# Designing a minibinder against a Flavobacteriaceae MORN repeat variant

The target is a MORN repeat variant from Flavobacteriaceae, possibly a single domain of the full protein.

Target sequence: MKKAIFLLAMMFSVYMYPQGTEPTLEKVGKMVKATYFHENGNIAQTGFFLKDKLHGQWLMYDESGKKIAAGKYMEGKKSGKWFFWEGDILKEVDFVDNRIMHVKNWNQSEIVSVDK

Starting binder: MEKFKKIIYFLILKQMLTSVLDQLKKGNLNKEEVEVFKIEFKNYFKTLSFSGKEVYKDGIEILKEVIKKLSEDKDEGKKEIAELLEEILKEILQ

Predicted structure:
Amino acid sequence: MKKAIFLLAMMFSVYMYPQGTEPTLEKVGKMVKATYFHENGNIAQTGFFLKDKLHGQWLMYDESGKKIAAGKYMEGKKSGKWFFWEGDILKEVDFVDNRIMHVKNWNQSEIVSVDK
Amino acid sequence: MEKFKKIIYFLILKQMLTSVLDQLKKGNLNKEEVEVFKIEFKNYFKTLSFSGKEVYKDGIEILKEVIKKLSEDKDEGKKEIAELLEEILKEILQ
């Protein structure tokens, strides 16, 4: 009886929260890899933390699985090249210490070449 | 659980807001920089809307509170950021 109640509580928790939407955390060396999901179960975001700060490669996806942002954090700050997709436009952005230094736009044909 | 989901999204939103404020250290925002911030915030809130109604609502309320506080600040640069964030909020809510 107690085991059945515990199993039912666990099943209820899954039903109360959308399936496959809980973040997963995985230790990777000194970092923690987080994967976060949309309500439909597709990946929404994935990236790394170092000591509770955003760090390393980060990727963001729309609900259909298309990439909409990609770049790196260094100790919680955007650093290096970042890519933002919106419709037929890709913005390639150079960050230094969380600040935008340069922006380049790419059109639809150039987006296919860069995204590969 | 839901608490971890809120923490991660809060950290990302905080970093995005900090990035906008840090940009003032370079001087006035130019048009290209404004467009980058607009895309970033729109993408973030679009992702949030498909990740859960509570995290979306919380994110919108945080953005509104930040806009209010910046608009009431004595610093003219912060007031300009409040205006940008208000434009972004209007586009998100369309």

Every structure and outcome here comes from computation, with nothing measured in the lab.

## Mutant 1

M1G/Y9N/K26L/E40K is predicted to be very damaging compared with the reference, meaning the best design so far, here the starting binder. The mutant cannot be placed reliably on the target. Originally, binder Lys26 hydrogen-bonds to the backbone of target Ile100, and binder Glu40 forms a salt bridge with target Lys78. Leucine's side chain cannot hydrogen-bond, and Lys40 may repel Lys78, but neither swap is isolated.

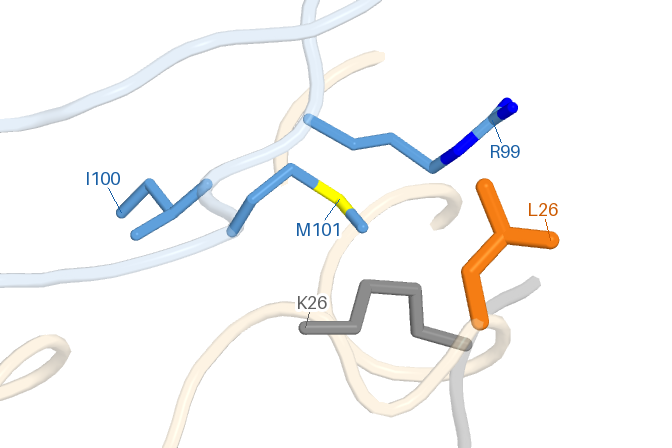
K26L laid onto the earlier pose near target Arg99, Ile100 and Met101, with the old side chain gray, the new one orange and target residues blue. Only one of the repeated predictions is pictured each time, with dashes for its possible hydrogen bonds; some don't hold up in repeat predictions, and the text doesn't count them.

## Mutant 2

With E2Y/Y9V/Q15N/I39V, predicted affinity rises, and this mutant becomes the reference. In the binder's first helix, Gln15 rested against target Leu54. The shorter Asn15 meets target Tyr73 and hydrogen-bonds to Lys78, Asn98 and the Gly76 backbone, so its amide seems well placed for this polar patch. Binder Val39 keeps isoleucine's contacts, while Tyr2 and Val9 offer little directly. Asn15 is a plausible contributor, though the credit cannot be divided.

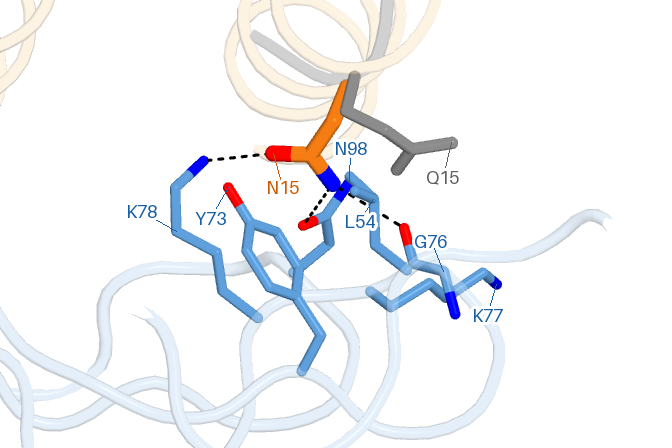
Q15N among target Leu54, Tyr73, Gly76, Lys78 and Asn98.

## Mutant 3

M1L/I12F/S19D/N43M is far inferior by the score. Binder Asn43, in the second helix, hydrogen-bonded to the backbone of target Ile68 and Trp85. Methionine touches more of that surface but cannot replace those bonds, which may leave backbone groups unsatisfied. Binder Phe12 adds contact with target Tyr36, and Asp19 gains a salt bridge to target Lys78, yet these additions do not rescue the mutant.

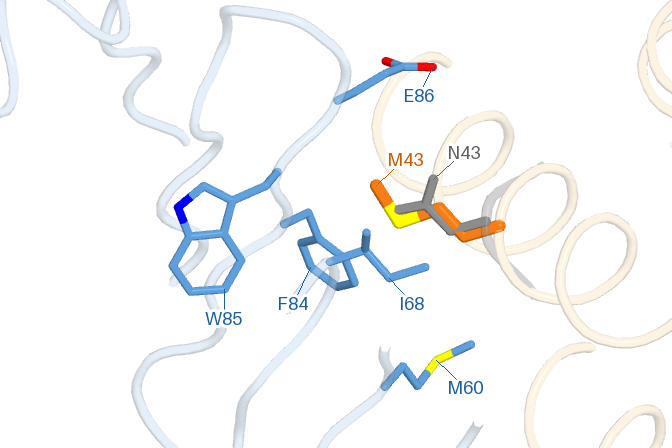
N43M beside target Ile68, Phe84, Trp85 and Glu86.

## Mutant 4

Predicted affinity falls sharply with K5A/F37Q, and the pose shifts. Binder Lys5 lay against target Pro23, which alanine only grazes. Likewise, binder Gln37 hardly reaches target Ile100, where phenylalanine made contact. The long lysine stem may help seat the first helix, and a polar residue at 37 might disturb the binder's own packing.

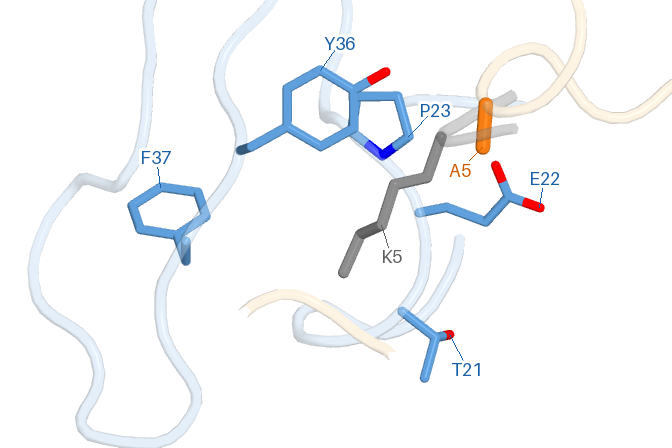
K5A near target Thr21, Pro23 and Tyr36.

## Mutant 5

S19N/D22K/E40M/F50N is predicted to be harmful. Binder Phe50 sat against target His38 and Glu63 and shared a backbone hydrogen bond with Glu39. Asparagine gives up nearly all of this, suggesting that the site favors a broad ring. Binder Lys22 pairs with target Asp97 but approaches the like-charged Lys77. Meanwhile, binder Met40 loses the Lys78 salt bridge, and Asn19 still hydrogen-bonds to target Asn98.

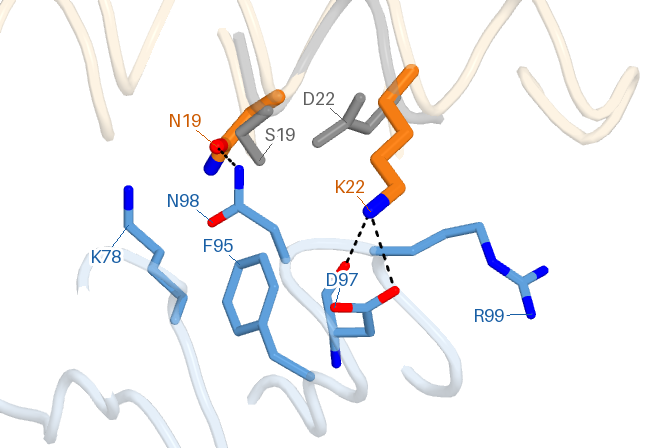
D22K and S19N near target Lys78, Asp97 and Asn98.

## Mutant 6

K5E/I12L is predicted to be tolerated, with no real gain, so the reference stays. Binder Glu5 keeps the contact with target Pro23 and adds Leu25, suggesting that reach matters more here than charge. Binder Leu12 preserves isoleucine's contacts with target Leu54 and Trp58 and also meets Tyr73, as suits a similarly hydrophobic side chain.

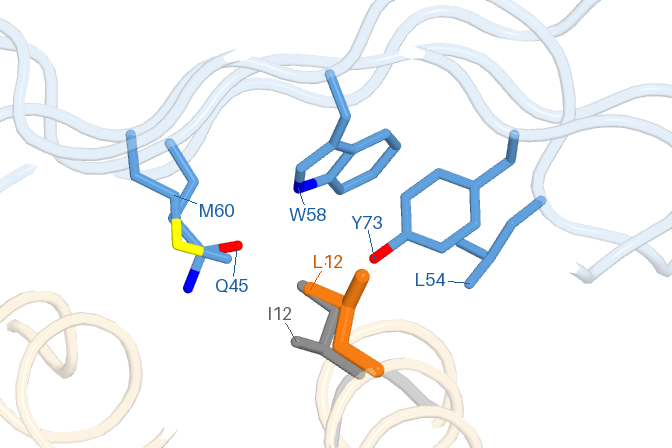
I12L beside target Leu54, Trp58 and Tyr73.

## Mutant 7

I12E/V36K is predicted to be severely harmful, and no trustworthy pose emerges. Both swaps put charge on hydrophobic contacts. Binder Ile12 lay against target Leu54 and Trp58, while binder Val36 nestled among target Phe84, Val93, Ile100 and Val103. Burying a charge costs it its surrounding water, probably most of all at the more enclosed position 36.

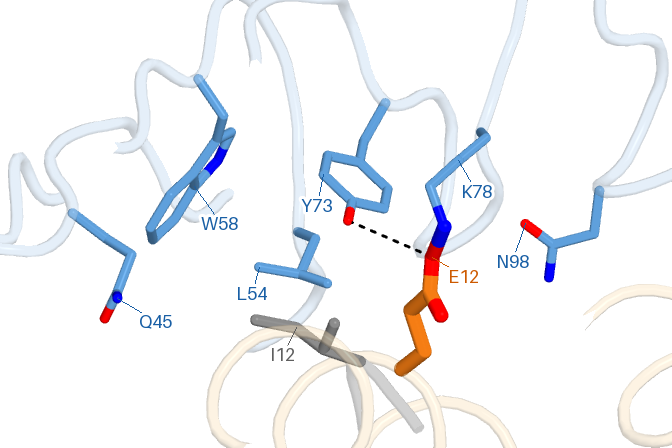
I12E near target Leu54, Trp58 and Tyr73.

## Mutant 8

M1H/G52N is predicted to be harmless, leaving the reference in place. Histidine drops the contacts that binder Met1 made with target Tyr17 and Glu22. Binder Gly52 only brushed target Glu39, and asparagine finds no lasting partner. Both loop positions appear peripheral.

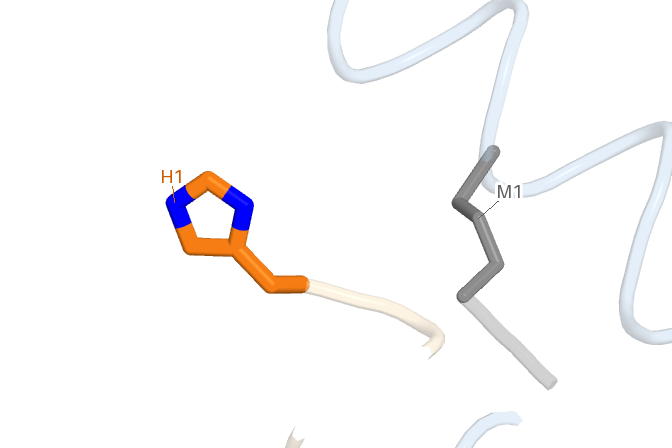
M1H with the old binder laid onto the new pose, and no target residue close enough to draw.

## Mutant 9

Predicted affinity holds about level with M1R/F4Q, which is not carried forward. Binder Arg1 and Gln4 make no persistent target contacts, although Phe4 had leaned on target Pro23 and Leu25. The binder's N-terminal tip seems to contribute little, even where it buries some hydrophobic surface.

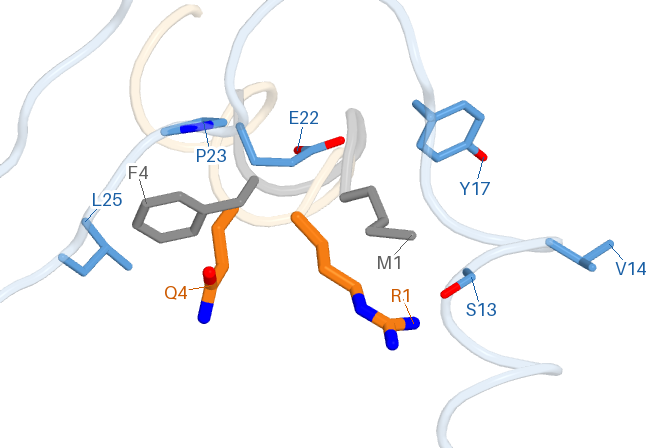
F4Q and M1R near target Tyr17, Glu22, Pro23 and Leu25.

## Mutant 10

M1H/I12E/T18D/E40I is predicted to be tolerated, though the pose moves and the reference stands. Binder Glu12 keeps target Leu54 but loses Trp58. Since this swap is survivable here, V36K becomes the likelier culprit in mutant 7. Binder Ile40 retains target Phe84 without the Lys78 salt bridge, so that bridge looks dispensable. Binder Asp18, like threonine, only skims target Asn98.

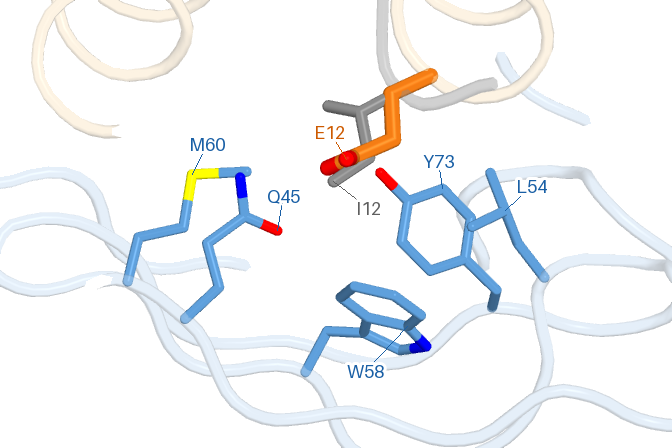
I12E near target Leu54, Trp58 and Tyr73.

## Mutant 11

With K26R/V36E, predicted affinity falls steeply, and the complex cannot be modelled with confidence. Replacing binder Lys26, which touched target Met101, with arginine is conservative. Replacing Val36 with glutamate drives a charge into the target's hydrophobic cluster around Phe84. Both charge signs at 36 now accompany a lost pose, suggesting a need for a nonpolar residue, although neither was tested alone.

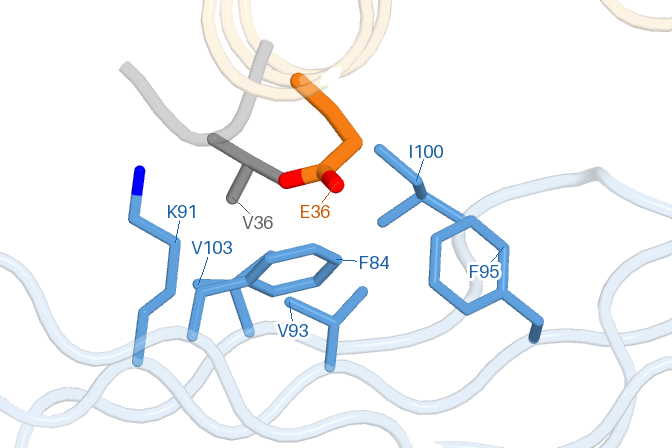
V36E among target Phe84, Val93, Ile100 and Val103.

## Mutant 12

E40M/K46P proves far inferior by the score. Binder Met40 lies against target Lys78 and Phe84 without a salt bridge, a loss that mutant 10 absorbed. Binder Lys46 had little target contact, but proline lacks the backbone NH that a helix needs. It may distort the second helix, which would fit binder Val36 losing target Phe84 and binder Phe50 losing its bond to target Glu39.

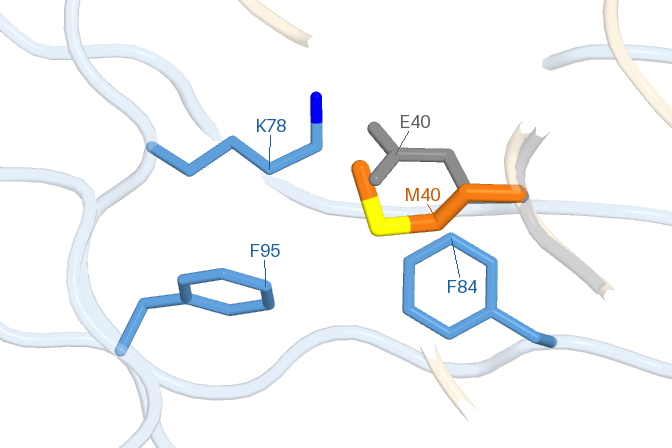
E40M beside target Lys78, Phe84 and Phe95.

## Mutant 13

M1V/N15Q/S19A/E35K is predicted to be damaging. Back at binder position 15, glutamine touches target Leu54 but forfeits asparagine's hydrogen bonds to Gly76, Lys78 and Asn98. Binder Ala19 also loses serine's bond to the target Asn98 backbone, while Val1 and Lys35 scarcely engage. The result mirrors mutant 2 and supports short polar side chains along this stretch.

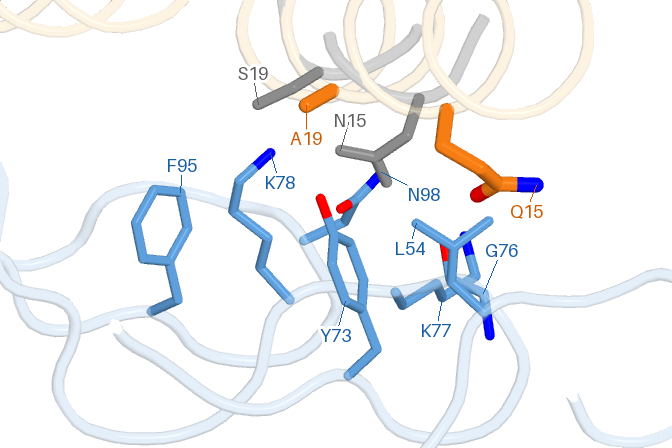
N15Q and S19A near target Leu54, Gly76, Lys78 and Asn98.

## Mutant 14

F37I/Y44F is predicted to be advantageous and becomes the new reference. Binder Ile37 no longer holds target Ile100, so losing that contact is an unlikely sole explanation for mutant 4. Binder Phe44 meets target Met60 just as tyrosine did. Elsewhere, binder Lys5 gains a bond to the target Phe37 backbone and binder Val9 reaches target Tyr36, while binder Asn15 lets go of Tyr73 and Lys78. The swapped residues' own contacts do not explain the gain; better packing within the binder is one possibility.

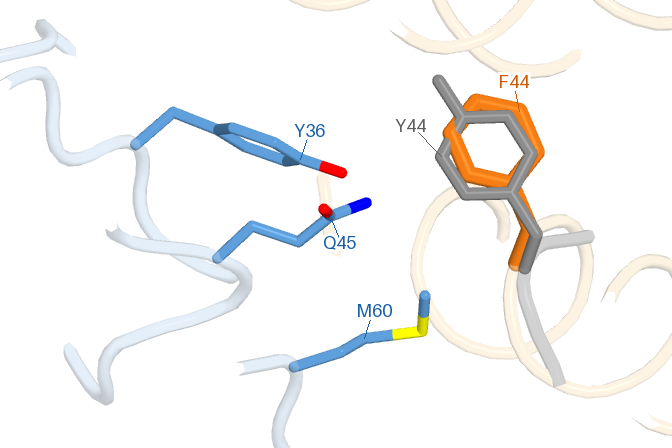
Y44F near target Tyr36, Gln45 and Met60.

## Mutant 15

N43V/F50Y is inferior by the score. Binder Tyr50 preserves phenylalanine's contacts with target His38, Glu39 and Glu63. Binder Val43 still touches target Ile68 but loses the hydrogen bonds to the Ile68 and Trp85 backbone. As in mutant 3, removing this amide is the more plausible cause.

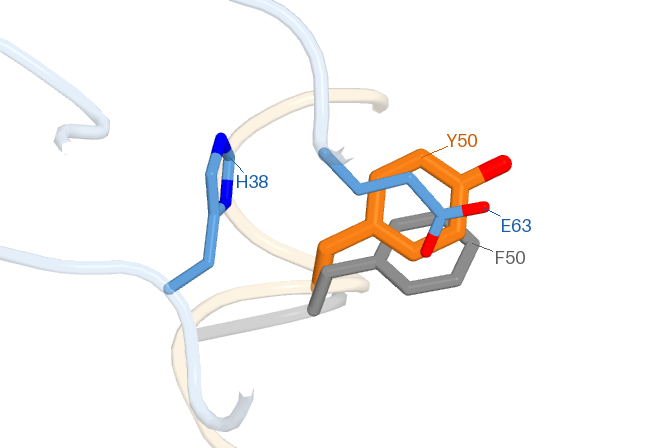
F50Y beside target His38 and Glu63.

## Mutant 16

Predicted affinity falls a long way with I8M/V39D/T47P/S51R, and the binder changes pose. Binder Thr47 fitted among target Tyr36, His38, Ala44 and Met60 and hydrogen-bonded to the Tyr61 backbone. Proline abandons these contacts and may kink the helix. Binder Arg51 loses serine's bond to target His38, and Asp39 pairs with target Lys91 but crowds the like-charged Glu86. Binder Met8 moves from target Pro23 and Tyr36 to Leu25, Val32 and Phe49. Any of these could contribute.

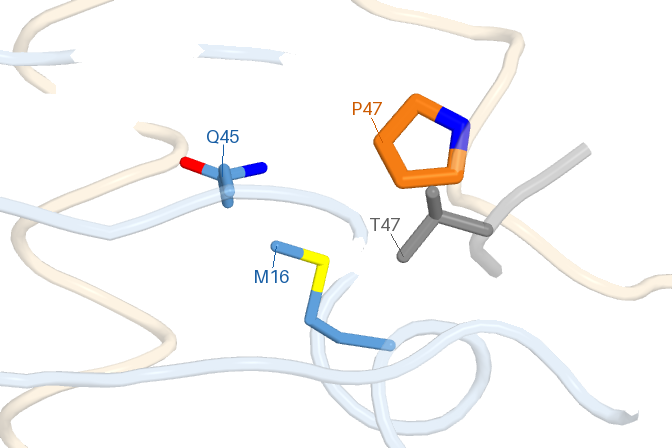
T47P near target Met16 and Gln45, with the old binder laid onto the new pose.

## What this target wants

The best design is mutant 14, which carries E2Y/Y9V/Q15N/F37I/I39V/Y44F and is far superior to the start by the score, with a confidently predicted interface.

Final binder: MYKFKKIIVFLILKNMLTSVLDQLKKGNLNKEEVEVIKVEFKNFFKTLSFSGKEVYKDGIEILKEVIKKLSEDKDEGKKEIAELLEEILKEILQ

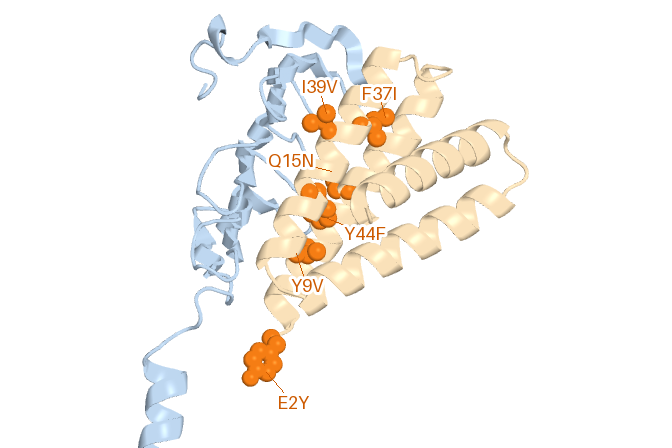
The whole final complex, with the target pale blue, the binder pale orange and side chains that differ from the start as orange spheres.

Because the swaps came in groups, preferences at single positions remain inferences. On the binder's second helix, the predictions favor a nonpolar Val36 in the target's Phe84, Val93, Ile100 and Val103 cluster, and the Asn43 amide facing the target's Ile68 and Trp85 backbone. Further along, they favor binder Phe44 against target Met60, small hydroxyl-bearing residues at 47 and 51, and an aromatic ring at 50 beside target His38.

On the first helix, the predictions favor a long side chain at 5 against target Pro23 and a short amide at 15 near target Gly76. Binder Gln23 and Lys26 supply hydrogen bonds to the target backbone around Ile100. Binder positions 1, 4, 12 and 52 look more forgiving.

The predictions argue against charge at binder position 36, nonpolar replacements for Asn43, proline within the second helix, and new salt bridges that also bring like charges together.